Scientist: What surface of the target does this nanobody cover?

Colleague: A mostly helical face of a thioredoxin-like fold domain-containing protein from Sulfobacillus. Two helices contribute hydrophobic side chains and many acidic ones.

Scientist: The target sequence is: MAFLSDRDRQTLAEMFRDLKFPVHLELFINPDQEWSQHAQGILSEVVGLMPDLLHLETYHLEKNRLLAALYGVTAVPCIILRDKNEDDSGIRIIGIPAGYEFAVLVEDILDVSTGRNRLREKSLHYIRNLERDITMQVFVTPT

The starting nanobody is: QVQLVESGGGLVQPGRSLRLSCAASGYLRRLFETAWYRQAPGKQRELVASISYSGSTDYADSVKGRFTISRDNGKNTVYLQMNSLKPEDTAVYYCNVPLLGYWGQGTQVTVSS

Numbering runs sequentially along each chain, with no antibody scheme. What are the comparisons based on?

Colleague: All structures and outcomes here are computed, not measured by experiment. Each trial mutates the best design so far, the template, and is compared with it.

Scientist: The first trial changes binder leucine 28 to serine. In CDR1, the leucine rests against target Tyr100 and Glu107. What happens?

Colleague: The design ranks far worse, and no reliable binding arrangement emerges. Small, polar serine probably cannot replace the leucine's packing.

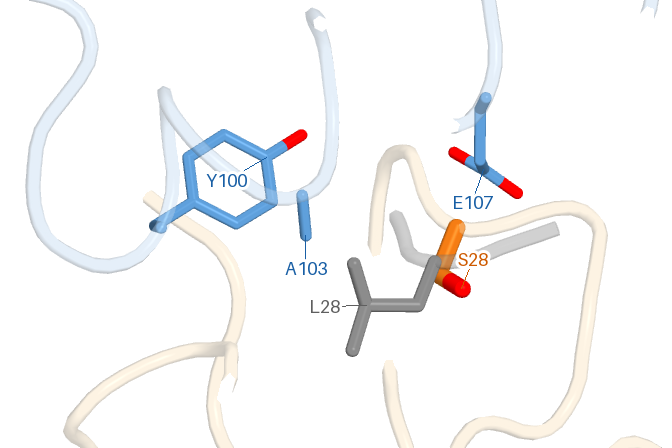
Binder leucine 28 to serine, with the old side chain gray, the new one orange, and target Tyr100, Ala103 and Glu107 blue. Dashes in these pictures mark polar contacts in a single prediction; a bond that most other predictions lack is treated as absent in the text.

Scientist: What about binder serine 52 to threonine in CDR2, with tyrosine 102 to valine in CDR3? The serine hydrogen-bonds to target Glu14, while the tyrosine has no steady contact.

Colleague: The ranking is essentially unchanged, so the template stays. Threonine keeps a hydroxyl and the hydrogen bond, and valine also lacks a steady partner, which may explain the tolerance.

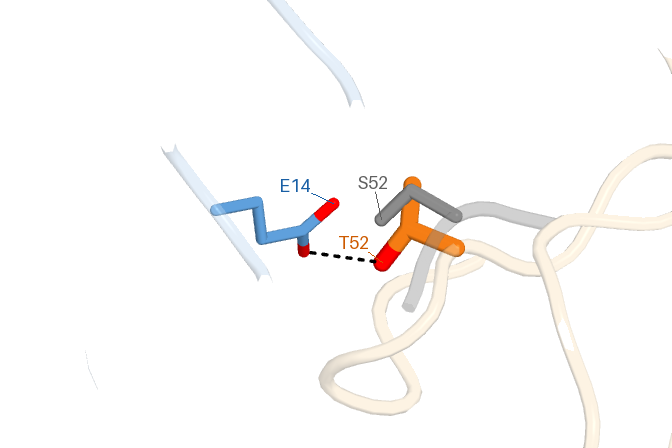
Binder serine 52 to threonine, with target Glu14.

Scientist: And binder tyrosine 27 to phenylalanine, with tyrosine 102 to alanine? Of the two, Tyr27 in CDR1 grazes target Tyr100, Glu107 and Leu124.

Colleague: The predicted effect is about neutral, and neither mutation is kept. Phenylalanine still brushes target Tyr100 and Glu107, and alanine makes no lasting contact. The removed groups seem to contribute little in this template.

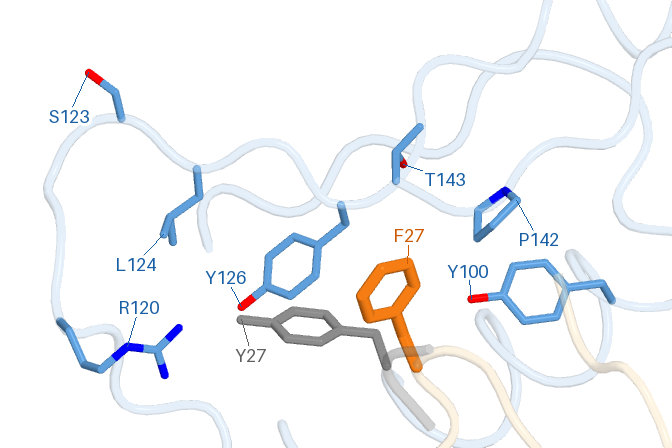
Binder tyrosine 27 to phenylalanine, with target residues including Tyr100 and Leu124.

Scientist: Binder Gly101 in CDR3 has no regular partner on the target. How does glycine 101 to arginine fare?

Colleague: The modelled interface improves, and this becomes the template. The arginine forms a salt bridge with target Asp8, which apparently outweighs binder Leu28 losing its packing against target Tyr100.

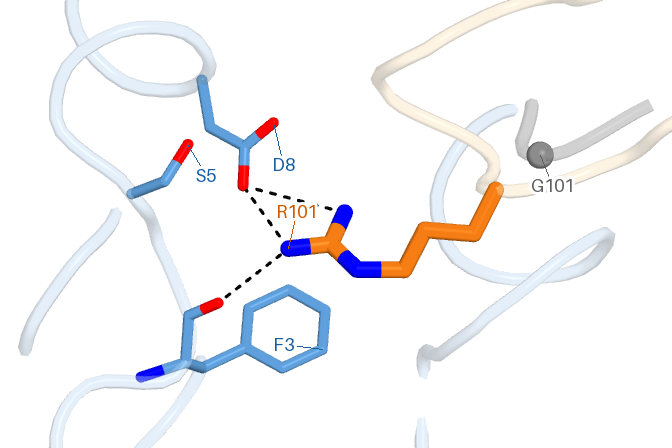
Binder glycine 101 to arginine, with target Phe3, Ser5 and Asp8.

Scientist: Binder Ser52 now only skims target Glu14. What does serine 52 to valine do?

Colleague: It ranks worse and is dropped. Valine lies against Glu14, and target Tyr100 gains a backbone hydrogen bond from binder Tyr27 and packing from binder Leu28. Despite these gains, a hydroxyl, as in serine or threonine, may suit the acidic neighbour better than a purely nonpolar group.

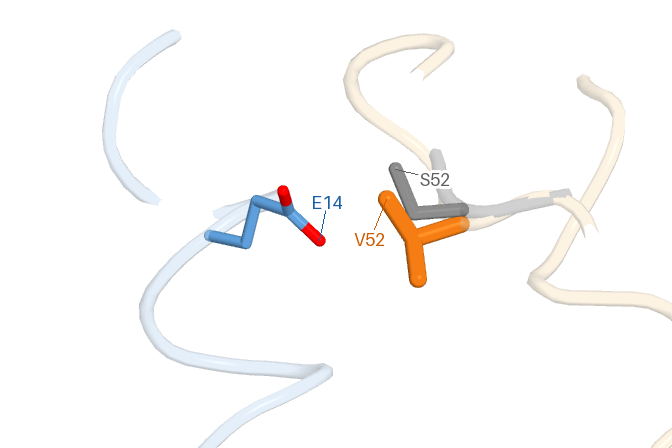
Binder serine 52 to valine, with target Glu14.

Scientist: Take binder arginine 30 to threonine with leucine 99 to asparagine. The CDR1 arginine hydrogen-bonds to target Glu107, lies against Leu110 and pairs with Asp111, near the like-charged Arg116. The CDR3 leucine contacts target Asp8, Thr11, Leu12 and Phe102.

Colleague: The predicted effect is strongly negative, and the binder cannot be placed with confidence. Losing the salt bridge, the hydrophobic packing or both could be responsible.

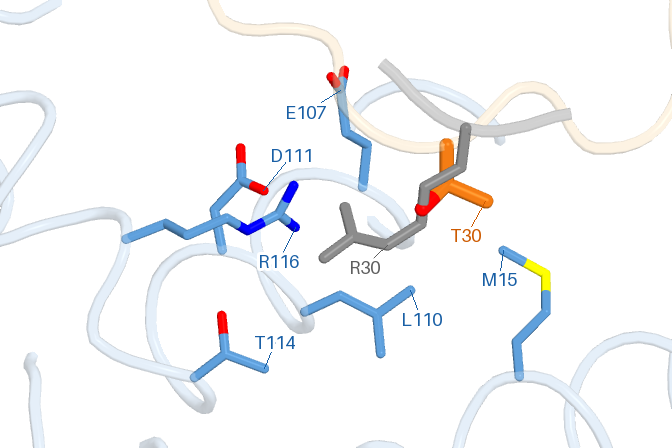
Binder arginine 30 to threonine, with target residues including Glu107, Leu110 and Asp111.

Scientist: What if binder arginine 30 to leucine comes with leucine 28 to phenylalanine? The arginine has those same contacts, and Leu28 lightly touches target Ala103 and Glu107.

Colleague: That ranks far worse, with no dependable model of the complex. Leucine cannot pair with an acid, and phenylalanine may crowd the loop, but their effects cannot be separated.

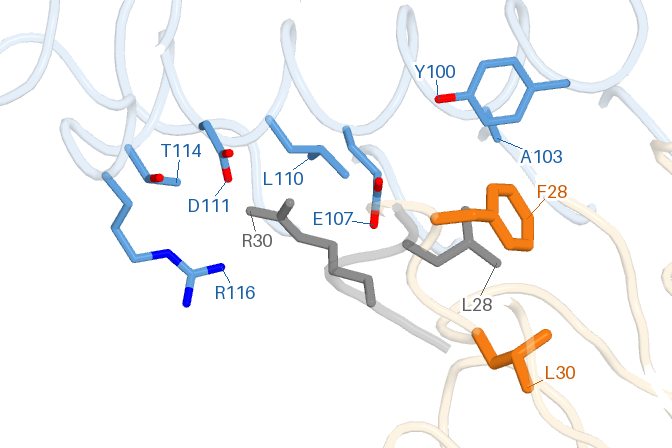
Binder arginine 30 to leucine and leucine 28 to phenylalanine, laid onto the template's pose, with target residues including Tyr100, Glu107 and Asp111.

Scientist: How about binder arginine 29 to asparagine with serine 54 to asparagine? The CDR1 arginine forms salt bridges with target Glu107, Asp108 and Asp111. The CDR2 serine hydrogen-bonds to target Glu14.

Colleague: The pair is expected to reduce affinity sharply. The new contacts are uncertain. Removing a positive charge from three acids is a plausible cause, though the other mutation may contribute.

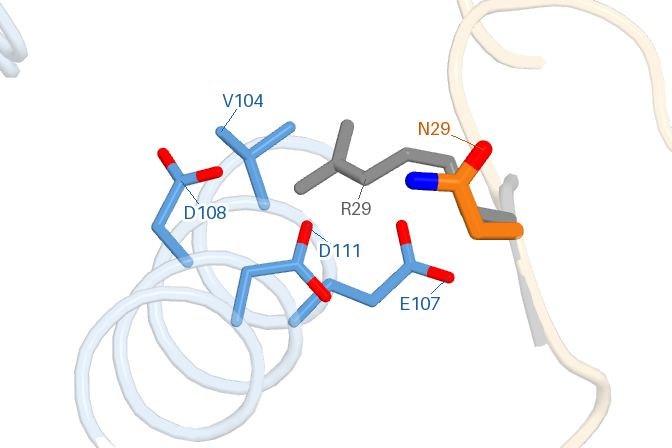
Binder arginine 29 to asparagine, laid onto the template's pose, with target Val104, Glu107, Asp108 and Asp111.

Scientist: Consider binder phenylalanine 32 to tyrosine with proline 98 to glutamate. The CDR1 ring sits among target Met15, Ala103, Val106 and Glu107, and the CDR3 proline grazes target Arg7 and Asp8.

Colleague: The modelled interface deteriorates greatly, leaving no trustworthy placement. A hydroxyl may be costly in that largely nonpolar patch, while glutamate could loosen the loop or repel target Asp8.

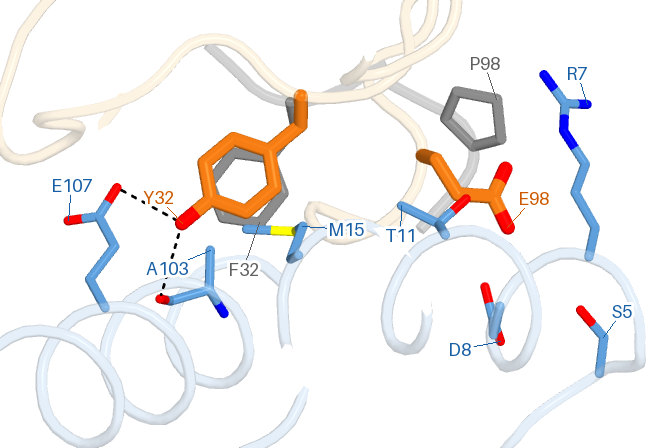
Binder phenylalanine 32 to tyrosine and proline 98 to glutamate, with target residues including Arg7, Asp8, Met15 and Ala103.

Scientist: And binder tyrosine 27 to phenylalanine with tyrosine 53 to arginine? Here Tyr27 leans on target Tyr100 and Val104. Binder Tyr53, in CDR2, covers target Glu14, Met15 and Asp18, hydrogen-bonding to the aspartate.

Colleague: It ranks much worse, and its position on the target is unresolved. The mutation at 27 is tolerated in the starting design, so losing the ring at 53 is the likelier cause, though this trial does not isolate it.

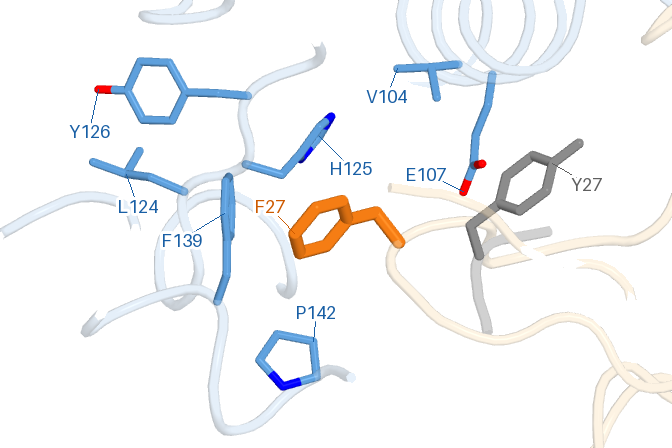
Binder tyrosine 27 to phenylalanine, with target residues including Val104, Glu107 and Leu124.

Scientist: What about binder phenylalanine 32 to methionine with tyrosine 53 to glycine? Both rings touch target Met15, among their other contacts.

Colleague: A large loss of affinity is predicted, with no convincing arrangement to inspect. Removing both rings probably strips away packing around that methionine.

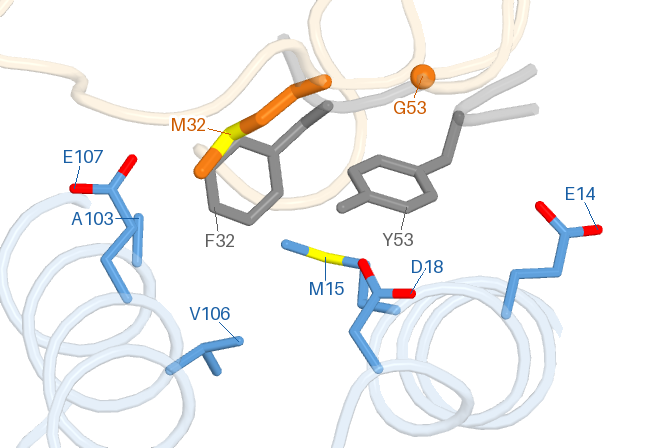
Binder phenylalanine 32 to methionine and tyrosine 53 to glycine, with target residues including Glu14, Met15 and Val106.

Scientist: How does binder serine 54 to arginine fare with leucine 100 to phenylalanine? The serine hydrogen-bonds to target Glu14, and the CDR3 leucine touches target Ala103.

Colleague: It ranks better, and both mutations enter the template. The arginine still hydrogen-bonds to target Glu14 and adds a salt bridge with Asp18, although target Arg17 is close. The phenylalanine spans target Phe102, Ala103 and Val106, while binder Phe32 loses its contact with that alanine. The added charge pair, the broader packing or both may account for the gain.

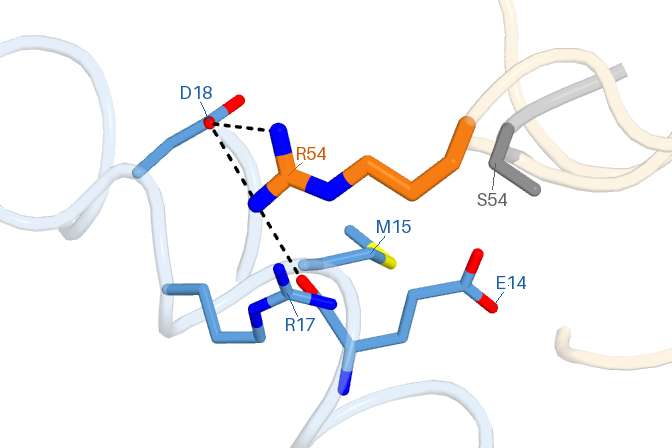
Binder serine 54 to arginine, with target Glu14, Met15, Arg17 and Asp18.

Scientist: What does binder arginine 30 to histidine do? The arginine still hydrogen-bonds to the backbone of target Glu107, rests on Leu110 and pairs with Asp111.

Colleague: The predicted effect is negative, so the template stands. Histidine hydrogen-bonds to target Glu107 and Asp111 and lies against Glu107 and Leu110, while binder Gln1 gains contact with target Tyr100. These seemingly fail to repay the lost salt bridge.

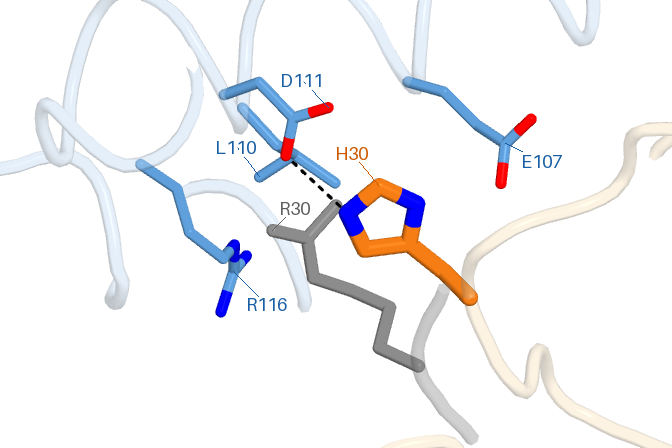
Binder arginine 30 to histidine, with target Glu107, Leu110, Asp111 and Arg116.

Scientist: And binder arginine 30 to histidine with tyrosine 53 to tryptophan? The arginine's contacts are as before, and the tyrosine covers target Glu14, Met15 and Asp18.

Colleague: This pair is expected to enhance affinity and becomes the template. Histidine makes the contacts just described. Tryptophan lies on target Glu14 and Met15 and hydrogen-bonds to Asp18, and binder Phe32 gains packing against target Val106. Since histidine alone ranks worse, the credit points to tryptophan. Its larger ring may fit more snugly, though its similar contacts do not establish that.

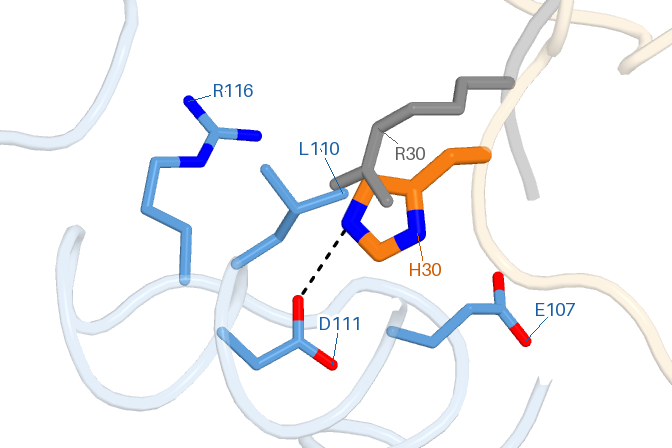
Binder arginine 30 to histidine in the double mutant, with target Glu107, Leu110, Asp111 and Arg116.

Scientist: What about binder histidine 30 to glutamine, given the histidine's contacts with target Glu107, Leu110 and Asp111?

Colleague: The modelled interface deteriorates, so histidine stays. Glutamine retains only the backbone hydrogen bond to target Glu107, and binder Phe32 loses contact with target Val106. Polarity alone seems insufficient here.

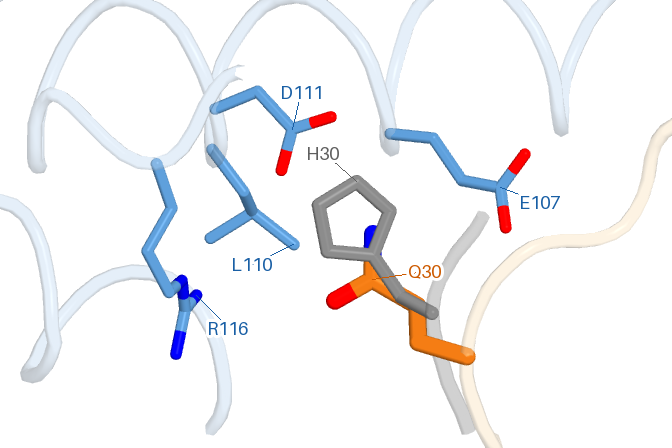
Binder histidine 30 to glutamine, with target Glu107, Leu110, Asp111 and Arg116.

Scientist: Which design is best overall?

Colleague: The one carrying His30, Trp53, Arg54, Phe100 and Arg101. It ranks far better than the start, and its interface is predicted with confidence. Its sequence is: QVQLVESGGGLVQPGRSLRLSCAASGYLRHLFETAWYRQAPGKQRELVASISWRGSTDYADSVKGRFTISRDNGKNTVYLQMNSLKPEDTAVYYCNVPLFRYWGQGTQVTVSS

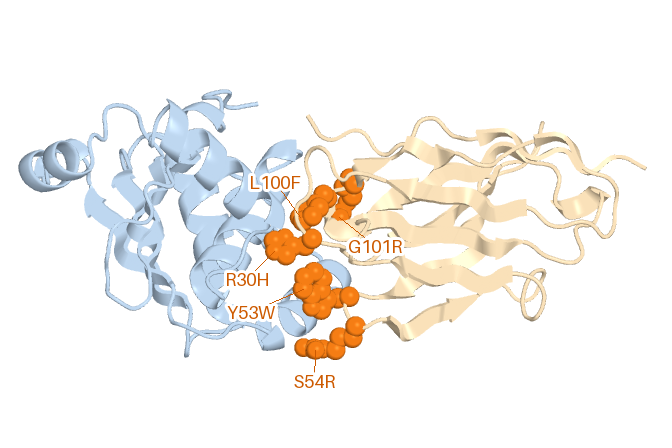
The final complex, with the target pale blue, the binder pale orange and the side chains that differ from the start as orange spheres.

Scientist: So what does this target want from a binder?

Colleague: The predictions favor positive charges facing its acids: binder Arg29 at target Glu107, Asp108 and Asp111, binder Arg101 at target Asp8, and possibly binder Arg54 at target Asp18. They also favor large hydrophobic side chains, with binder Phe32, Trp53, Leu99 and Phe100 covering target Leu12, Met15, Phe102, Ala103 and Val106. Several of these preferences rest on paired mutations.

At binder position 30, they favor a side chain that engages target Asp111, with arginine ahead of histidine and histidine ahead of glutamine in single-mutation comparisons. They argue against serine at binder position 28, valine at 52, and stripping the rings from around target Met15.